Reading a minibinder's interface with a 2'-5' RNA ligase

The target is a 2'-5' RNA ligase from Imperialibacter, or possibly one domain of it. The binder is a helical protein of 77 residues.

Target sequence: MVTYKIQIYPSQSITDYVRDRKTQILDEFGQYKFYNSHPHVSLFSFQADISHEHLITKALRETSVFVDSFDISLNGFAYLKSNRAIYLKIGNGSQVARINQLFYQKFRESAKSFGVRVIDPVFAKYPHMIIGSEFEQKAFLKIHQTFVDQKYKETFQVDQVRLLRDIGNGKNDSVEAIALLEKAAISLKWPEEKVWMVNEPQMSLFSHVA

Starting binder sequence: SVIELLLVFKDLLLNNRDPEEKKKLRKLFNEFRRLFRSDSGNEDVIIERFERLAEKFRKANSGDAEVRRFRDLLKKF

Predicted structure:
């Protein structure tokens, strides 16, 4: 059994910005979880038999016909006390979550039709871009103070979804990047970013799903 | 299958260099995808509707090489 992850990578400029922020944190506080990870927005993950990888890829390709390219708008930093995490908020997070719900639904239908067992799926109920997590409490508070007022608003177009594999060694191997059709005239409304991500301190950013 | 047809159609759209043909094919792709979403539980109905749309598309776009290729794929359906 291996872990498969479906993720979105941002533009190069956002990648560079996030990596610079990760280095800034590393230089002051030392190693932390997600320092080495590529900046990403997680959609969902699950465990499956590696012998079915080609069927998983096929299922993801089939799924991709239902979702056009869309925008993700990053809107500043947020903090989660439960696991001492720091992440970039997604201003249109509810729209991204609805797109992810459709994508996940179609993926599960396709994977089932190929006989692929999806084990312990995890769905990104609140889409976000992680910076780091599991900081020591003192470091977490200082990082909060450093970034609490920093404004970072950037939008990028999602034109690919990525399939990654973790065979249990903590390294994410790239399996495939699957293109999405460019949207013709779709204009996503920017929802007001809500305190729900801040005012729900016991909330998980992910949910286990059936 | 219907999804394989949509995948071929997606590839044609991604590789199409002619903006005007791409626009026409995108409209047809959107119609096929919409039909699949609205009636995904009855494959026979979806196939019949695709065949009717494909015939309208074939009549409207005679002579374009990529449109001909798409029409040939639809005949297998």
């Amino acid at each position: 059994m291996v872990t498969y992850k479906i993720q979105i990578y941002p533009s190069q400029s956002i990648t560079d910005y996030v990596r610079d922020r990760k280095t800034q944190i590393l230089d002051e506080f030392g190693q932390y979880k997600f320092y080495n990870s590529h900046p990403h927005v997680s959609l969902f993950s699950f465990q499956a038999d590696i012998s079915h990888e080609h069927l998983i890829t096929k299922a993801l390709r089939e799924t991709s016909v239902f979702v056009d390219s869309f925008d993700i708008s990053l809107n500043g930093f947020a903090y989660l006390k439960s696991n001492r995490a720091i992440y970039l908020k997604i201003g249109n997070g509810s729209q991204v979550a609805r797109i992810n719900q459709l994508f996940y639904q179609k993926f599960r239908e396709s994977a089932k039709s190929f006989g692929v067992r999806v084990i312990d799926p995890v769905f990104a109920k609140y889409p976000h871009m992680i910076i780091g997590s599991e900081f020591e409490q003192k470091a977490f508070l200082k990082i909060h103070q450093t970034f609490v007022d920093q404004k970072y608003k950037e939008t990028f177009q999602v034109d690919q979804v990525r399939l990654l594999r973790d065979i249990g060694n903590g390294k994410n191997d790239s399996v495939e990047a699957i293109a999405l059709l460019e949207k013709a005239a779709i204009s996503l409304k920017w929802p007001e970013e809500k305190v729900w991500m801040v005012n729900e301190p016991q909330m998980s950013l992910f949910s286990h799903v059936a | 299958s219907v999804i394989e047809l949509l995948l071929v159609f997606k590839d044609l759209l991604l590789n199409n260099r002619d903006p005007e043909e791409k626009k026409k094919l995108r409209k047809l792709f959107n119609e096929f995808r919409r039909l699949f979403r609205s009636d995904s539980g009855n494959e026979d109905v979806i196939i019949e509707r695709f065949e009717r749309l494909a015939e309208k598309f074939r009549k409207a776009n005679s002579g374009d090489a990529e449109v001909r290729r798409f029409r040939d794929l639809l005949k297998k359906f």

The site on the target joins a helical stretch, including Arg61, Glu62, Ser64, Val65 and Phe66, to nearby strand and loop residues such as Asp68, Ala179, Leu181 and Glu182. It offers greasy side chains bordered by charges and backbone groups, and the binder faces it with its first two helices. Nothing here comes from experiment: all structures and effects on binding are computational predictions. Each step mutates the template, meaning the best binder so far, and is compared with it.

1. What happens with leucine in place of both Arg37, in the binder's second helix, and Phe57, in its third? The variant ranks higher and becomes the template. Arg37 rests against the target's Phe66, and leucine keeps that contact without bringing a charge to the aromatic ring, which may be a better match. Position 57 has no lasting contact with the target before or after, but it could act through the fold, so neither mutation can claim the gain alone.

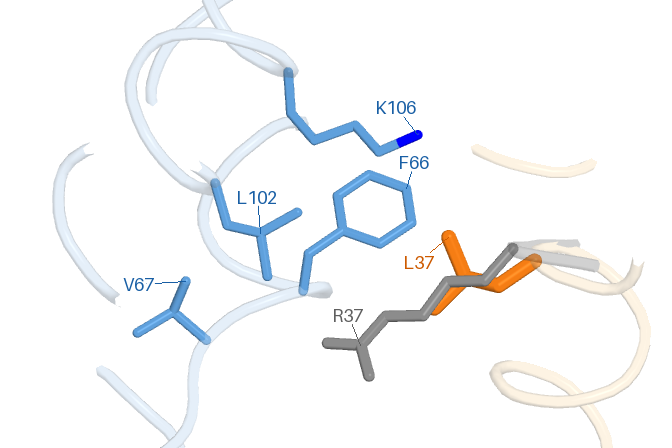
Leucine in place of Arg37 beside the target's Phe66, Val67, Leu102 and Lys106, with the old side chain gray, the new one orange and target residues blue. Throughout, dashed lines are the polar contacts of just the one model drawn; the text counts only contacts that most of the models share.

2. How does the first helix take lysine in place of both Ile3 and Leu14? The binder is predicted to bind more weakly, and the template stays. Like isoleucine, Lys3 lies against the target's Glu62 and Phe66, and it adds a salt bridge to Glu109 and a hydrogen bond to Ser110. The binder's Leu6 also reaches Phe66. However, Lys14 gives up the leucine's contact with the target's Leu181, and the binder's Leu13 loses it too. The new polar bonds apparently fail to repay that loss of hydrophobic cover.

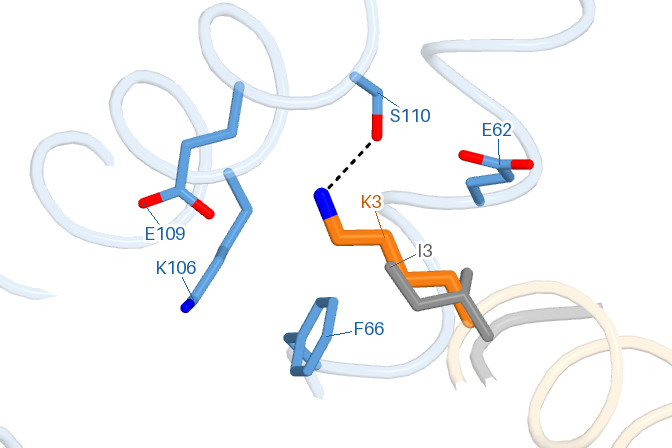
Lysine in place of Ile3, with the target's Glu62, Phe66, Lys106, Glu109 and Ser110.

3. What about valine in place of Leu7, in the first helix, and tyrosine in place of Phe36, in the second? This pair is expected to enhance affinity, and both mutations are carried forward. Leu7 touches the target's Arg61 and Val65, whereas the shorter valine settles against Glu62; in later models it reaches all three. Tyr36 keeps an aromatic ring against the target's Phe66. A smaller residue at 7 may let the helix sit more comfortably, though the tyrosine could equally be responsible.

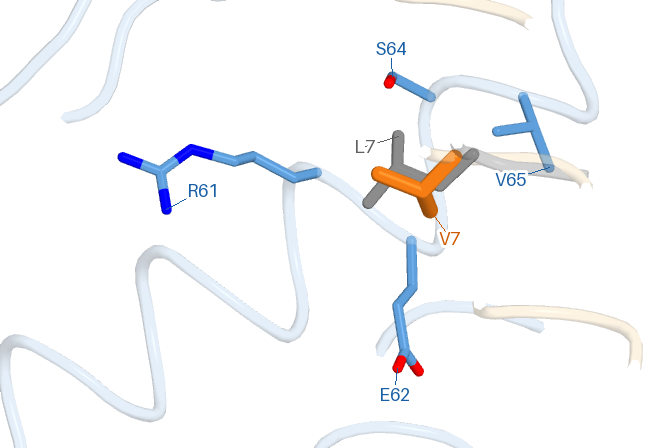
Valine in place of Leu7, with the target's Arg61, Glu62, Ser64 and Val65.

4. What follows from isoleucine in place of Leu13 in the first helix, alanine in place of Asp64 and leucine in place of Phe70 in the fourth, and leucine in place of the terminal Phe77? The design ranks far higher, and all four enter the template. The contacts do little to explain it. Ile13 meets the target's Leu181 just as leucine does, the other three positions have no stable contact with the target, and the binder's Leu14 actually loses touch with the target's Ala179. Alanine suits a helix better than aspartate, so a better supported fold is one possible reason.

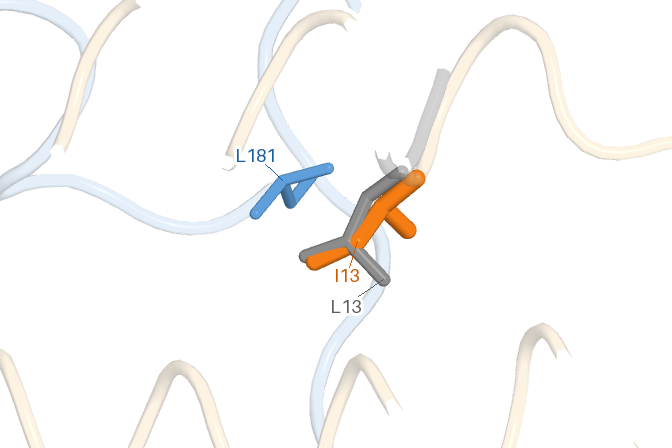
Isoleucine in place of Leu13, with the target's Leu181.

5. What does the binder make of lysine in place of Ile46, in the third helix, and alanine in place of Arg69, in the fourth? Predicted binding is much weaker, so neither is kept. These positions make no persistent contact with the target in either form. The only interface change is that the binder's Glu4 no longer lies near the target's Glu62, and separating like charges hardly explains a loss. Perhaps the mutations disturb interactions that hold the binder's own helices together.

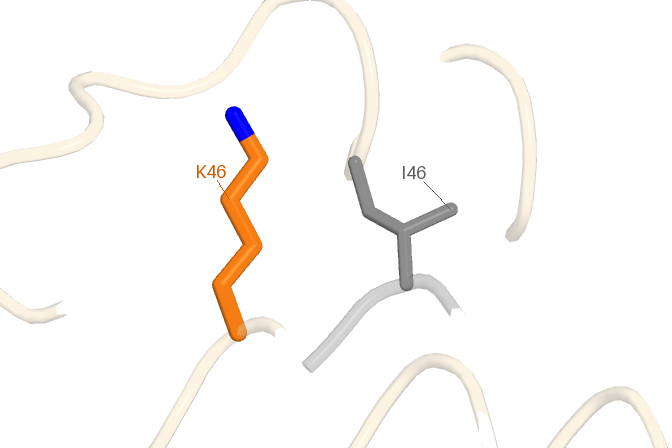
Lysine in place of Ile46, with the old binder laid onto the new pose and no target residue near enough to draw.

6. Where do we get with aspartate in place of Glu4, valine in place of both Leu6 and Ile13, and, in the second helix, glutamine in place of Arg26? The mutations are expected to reduce affinity sharply and are dropped. Asp4 loses glutamate's salt bridge to the target's Lys58 yet stays near the like charge of Glu62. Gln26 keeps the hydrogen bond to the target's Glu182 backbone, but loses arginine's salt bridge to Asp68 and its contact with Leu181. Val6 and Val13 still touch the target's Val65 and Leu181, respectively. The binder also shifts: its Leu14 regains Ala179, while its Val7 and Phe29 leave Val65 and its Arg33 leaves Phe66. Together, the shorter side chains seem to loosen the fit.

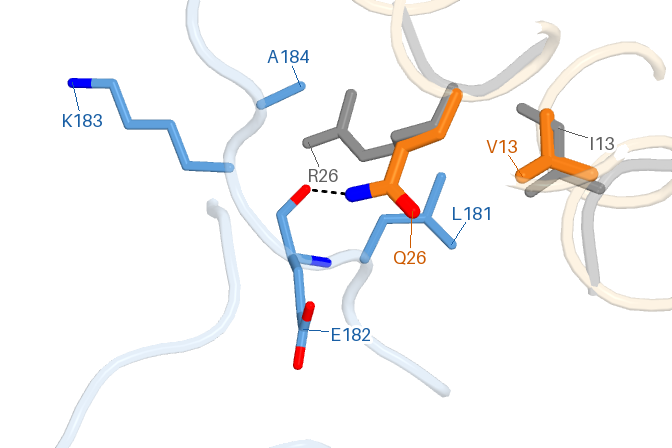
Glutamine in place of Arg26 and valine in place of Ile13, with the old binder laid onto the new pose, beside the target's Leu181, Glu182, Lys183 and Ala184.

7. What is the effect of alanine in place of Lys27 and leucine in place of Phe32, both in the second helix? The ranking is essentially unchanged, and the template stands. Neither position engages the target consistently, before or after, which fits their tolerance of this pair. The binder's Glu4 again parts from the target's Glu62, so that separation is a poor guide to the outcome.

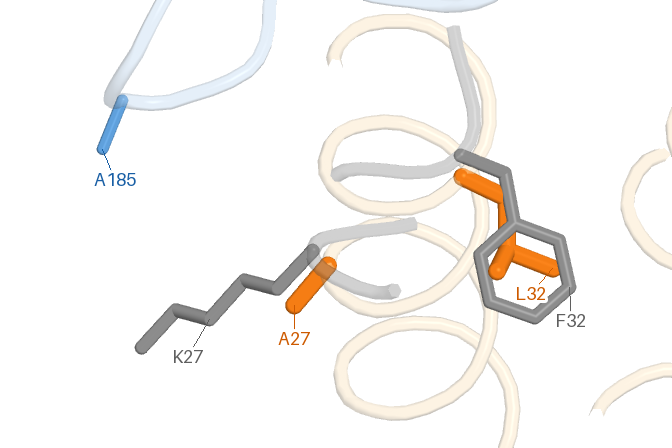
Alanine in place of Lys27 and leucine in place of Phe32, with the target's Ala185.

8. What if we put isoleucine in place of both Leu6 and Lys10, leucine in place of Arg33, and phenylalanine back in place of Tyr36? This variant ranks far lower and is set aside. It cannot be placed reliably on the target, so we can only read what is at stake in the template. There, Leu6 touches the target's Val65 and Tyr36 its Phe66. Lys10 hydrogen-bonds to the target's Ser64 and Ala179 backbone while lying along Leu181. Arg33 hydrogen-bonds to the target's Val65 backbone, leans on Phe66 and forms a salt bridge with Asp68. Purely hydrocarbon side chains cannot make those polar bonds, a likely part of the loss.

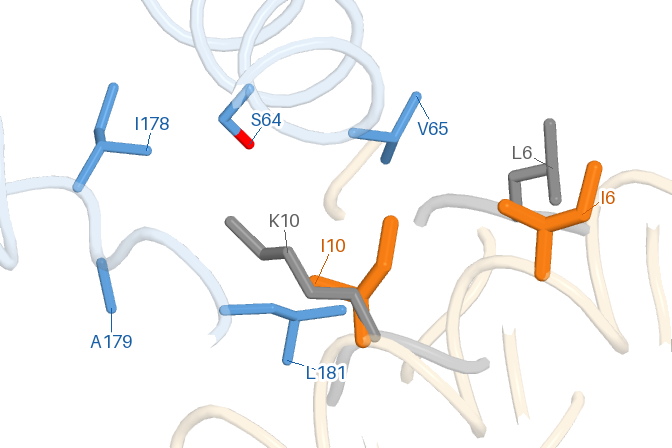
Isoleucine in place of Lys10 and Leu6, with the variant laid onto the earlier design's pose, beside the target's Ser64, Val65, Ile178, Ala179 and Leu181.

9. How do we fare with tryptophan in place of Val7, methionine in place of Lys10, valine in place of Arg26 and tyrosine in place of Phe29, across the first two helices? The design is predicted to bind far more weakly, and the template remains. The modelled placement is too uncertain to show new contacts. Met10 and Val26 lack the groups with which lysine and arginine make their polar bonds. Tryptophan may crowd the spot where valine meets the target's Arg61, Glu62 and Val65, and Tyr29 adds a hydroxyl to a ring that lies against the target's nonpolar Val65 and Leu181. Any of these could contribute.

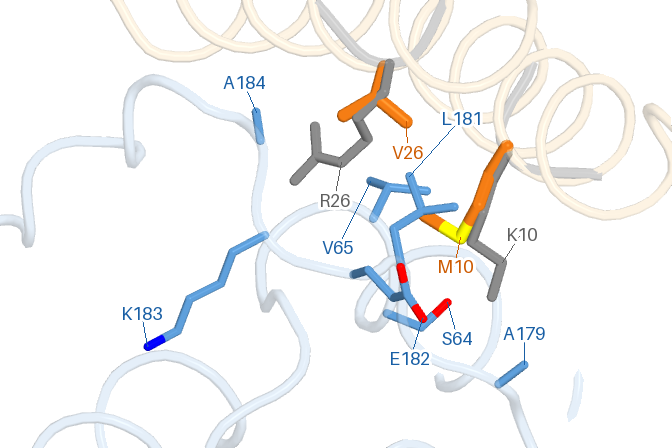
Methionine in place of Lys10 and valine in place of Arg26, with the variant laid onto the earlier design's pose, beside the target's Ser64, Val65, Ala179, Leu181, Glu182, Lys183 and Ala184.

10. What comes of tyrosine in place of Ile3 and arginine in place of Glu4, near the start of the first helix? A large drop in affinity is expected, and both are discarded. Tyr3 keeps the contacts with the target's Glu62 and Phe66, reaches Lys106 and hydrogen-bonds to Glu109. The binder's Ser1 picks up the target's Phe114 and its Leu6 picks up Phe66, while its Val7 loses Val65. Arg4 might seem a natural partner for the target's Glu62, but it only grazes it, and the salt bridge to Lys58 is gone. That bridge may matter more than the added reach.

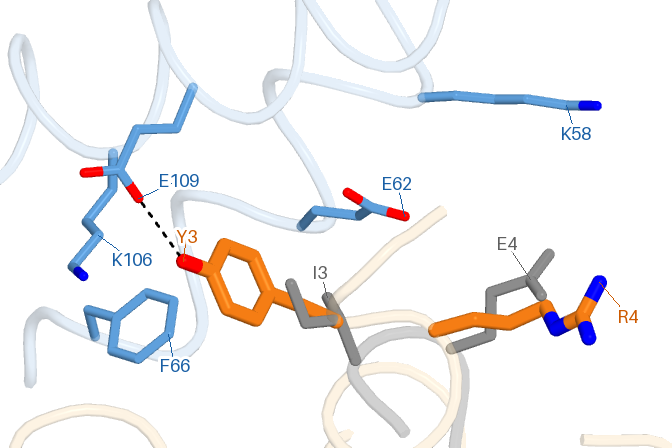
Tyrosine in place of Ile3 and arginine in place of Glu4, with the target's Lys58, Glu62, Phe66, Lys106 and Glu109.

11. What results from histidine in place of Ile3, methionine in place of Asn30, and tyrosine in place of both Phe29 and Leu37? The set ranks much lower and is not retained. No dependable binding arrangement emerges. In the template, Ile3 and Leu37 both touch the target's Phe66, Phe29 covers its Val65 and Leu181, and Asn30 merely brushes its Leu188. More polar rings may fit those hydrophobic contacts poorly. Tyr29 also appears in step 9, but never alone, so it remains only a suspect.

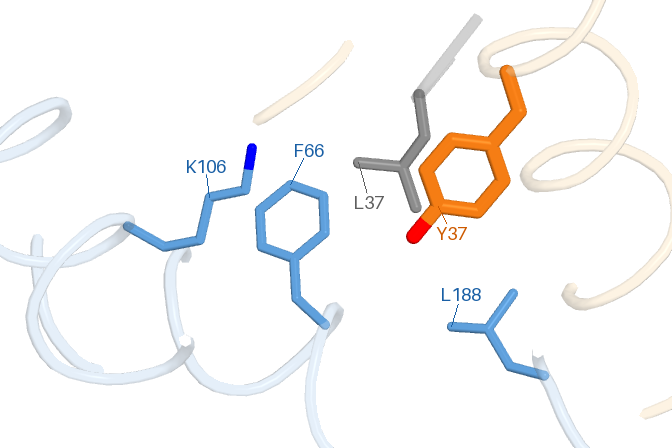
Tyrosine in place of Leu37, with the variant laid onto the earlier design's pose, beside the target's Phe66, Lys106 and Leu188.

12. What changes with valine in place of Ile3 and phenylalanine back in place of Leu77, at opposite ends of the binder? The pair is expected to reduce affinity, leaving the template as it is. Val3 meets the same target residues, Glu62 and Phe66, and neither residue at 77 has a regular partner on the target. The contacts thus give no clear cause. Valine may cover its partners less fully, or Phe77 may undo part of the gain of step 4.

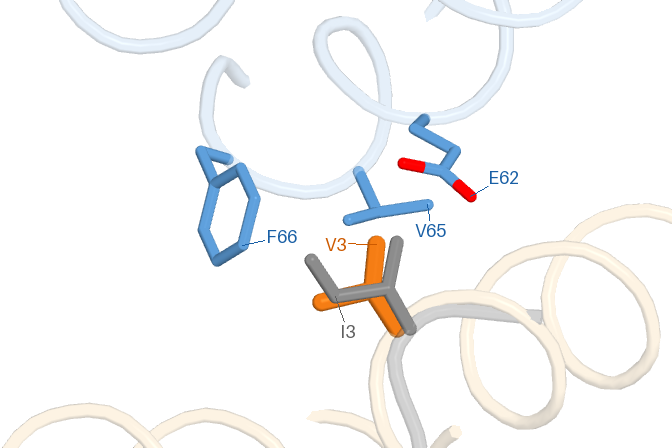
Valine in place of Ile3, with the target's Glu62, Val65 and Phe66.

13. What about arginine in place of Glu4, this time with lysine in place of Leu37? The prediction is for much weaker binding, and neither mutation stays. Once more Arg4 forfeits the salt bridge to the target's Lys58 and makes only glancing contact with Glu62. Lys37 still lies against the target's Phe66, but returns a positive charge to that ring. The echo of step 10 points toward position 4, though lysine may share the blame.

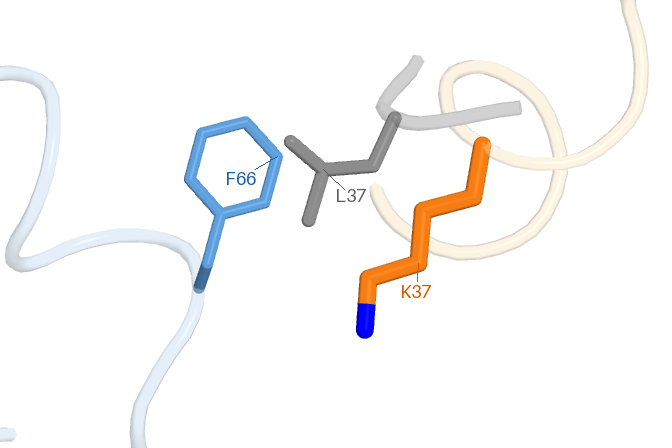
Lysine in place of Leu37, with the old binder laid onto the new pose, beside the target's Phe66.

14. How does the binder respond to leucine in place of Ile3, tyrosine in place of Glu4, methionine in place of Leu14 and valine in place of Leu37? It ranks far below the template, which is retained. The hydrophobic swaps keep their target partners: Leu3 has Glu62 and Phe66, Met14 has Leu181, and Val37 has Phe66. Tyr4, however, loses the bridge to Lys58 and finds no lasting contact. Losing that bridge outweighs relief from the nearby negative charge, it seems, although subtler changes in fit could also count.

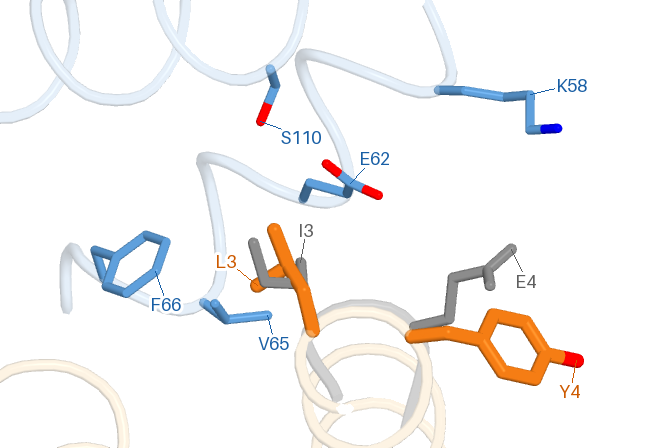
Leucine in place of Ile3 and tyrosine in place of Glu4, with the target's Lys58, Glu62, Val65, Phe66 and Ser110.

15. What do we see with glutamate in place of Lys10, in the first helix, and glutamine in place of Arg26, in the second? Affinity is expected to fall steeply, so the template is unchanged. Glu10 still hydrogen-bonds to the target's Ser64 and lies against Ser64, Val65 and Leu181, but the bond to the Ala179 backbone disappears; a carboxylate cannot donate a hydrogen bond as lysine does. Gln26 again holds the target's Glu182 backbone while losing Asp68 and Leu181. The binder's Leu14 gains Ala179 and its Arg33 loses Phe66. Polarity alone appears insufficient here, with length and positive charge probably mattering too.

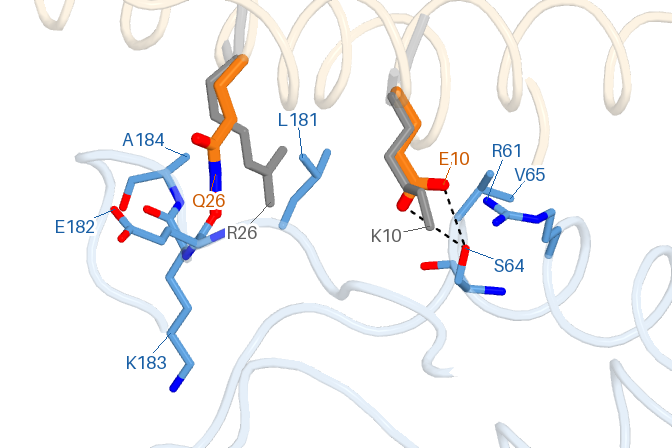
Glutamate in place of Lys10 and glutamine in place of Arg26, with the target's Arg61, Ser64, Val65, Leu181, Glu182, Lys183 and Ala184.

The best design overall is the template from step 4, which carries the mutations of steps 1, 3 and 4. It is predicted to bind far more tightly than the starting binder, and its interface is modelled with confidence.

Final binder sequence: SVIELLVVFKDLILNNRDPEEKKKLRKLFNEFRRLYLSDSGNEDVIIERFERLAEKLRKANSGAAEVRRLRDLLKKL

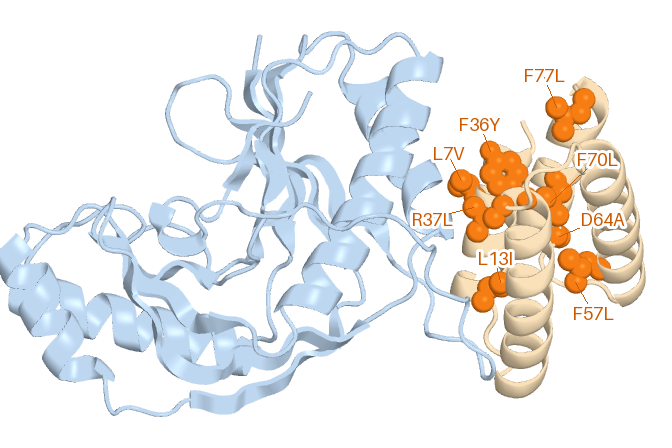
The whole final complex, with the target pale blue, the binder pale orange and side chains that differ from the start as orange spheres.

So what does this target want? The predictions favor hydrophobic cover for its Val65, Phe66 and Leu181. On the binder, Ile3, Tyr36 and Leu37 gather around Phe66, Leu6 and a compact Val7 meet Val65, Ile13 and Leu14 meet Leu181, and Phe29 spans Val65 and Leu181. They also favor long, positive side chains that combine nonpolar contact with polar bonds: the binder's Lys10 for the target's Ser64 and Ala179 backbone, and Arg26 and Arg33 for its Asp68 and the backbones of Glu182 and Val65. Position 4 is best left as glutamate, within reach of the target's Lys58.

The predictions argue against shortening or neutralizing those charged residues, putting lysine at the hydrophobic positions, or trading Ile3 for extra polar contacts. Positions away from the target deserve care too, since the mutations at 46 and 69 together bring a large predicted loss. Every step changes several residues, so these preferences are inferences from combinations, and none is established for a single position.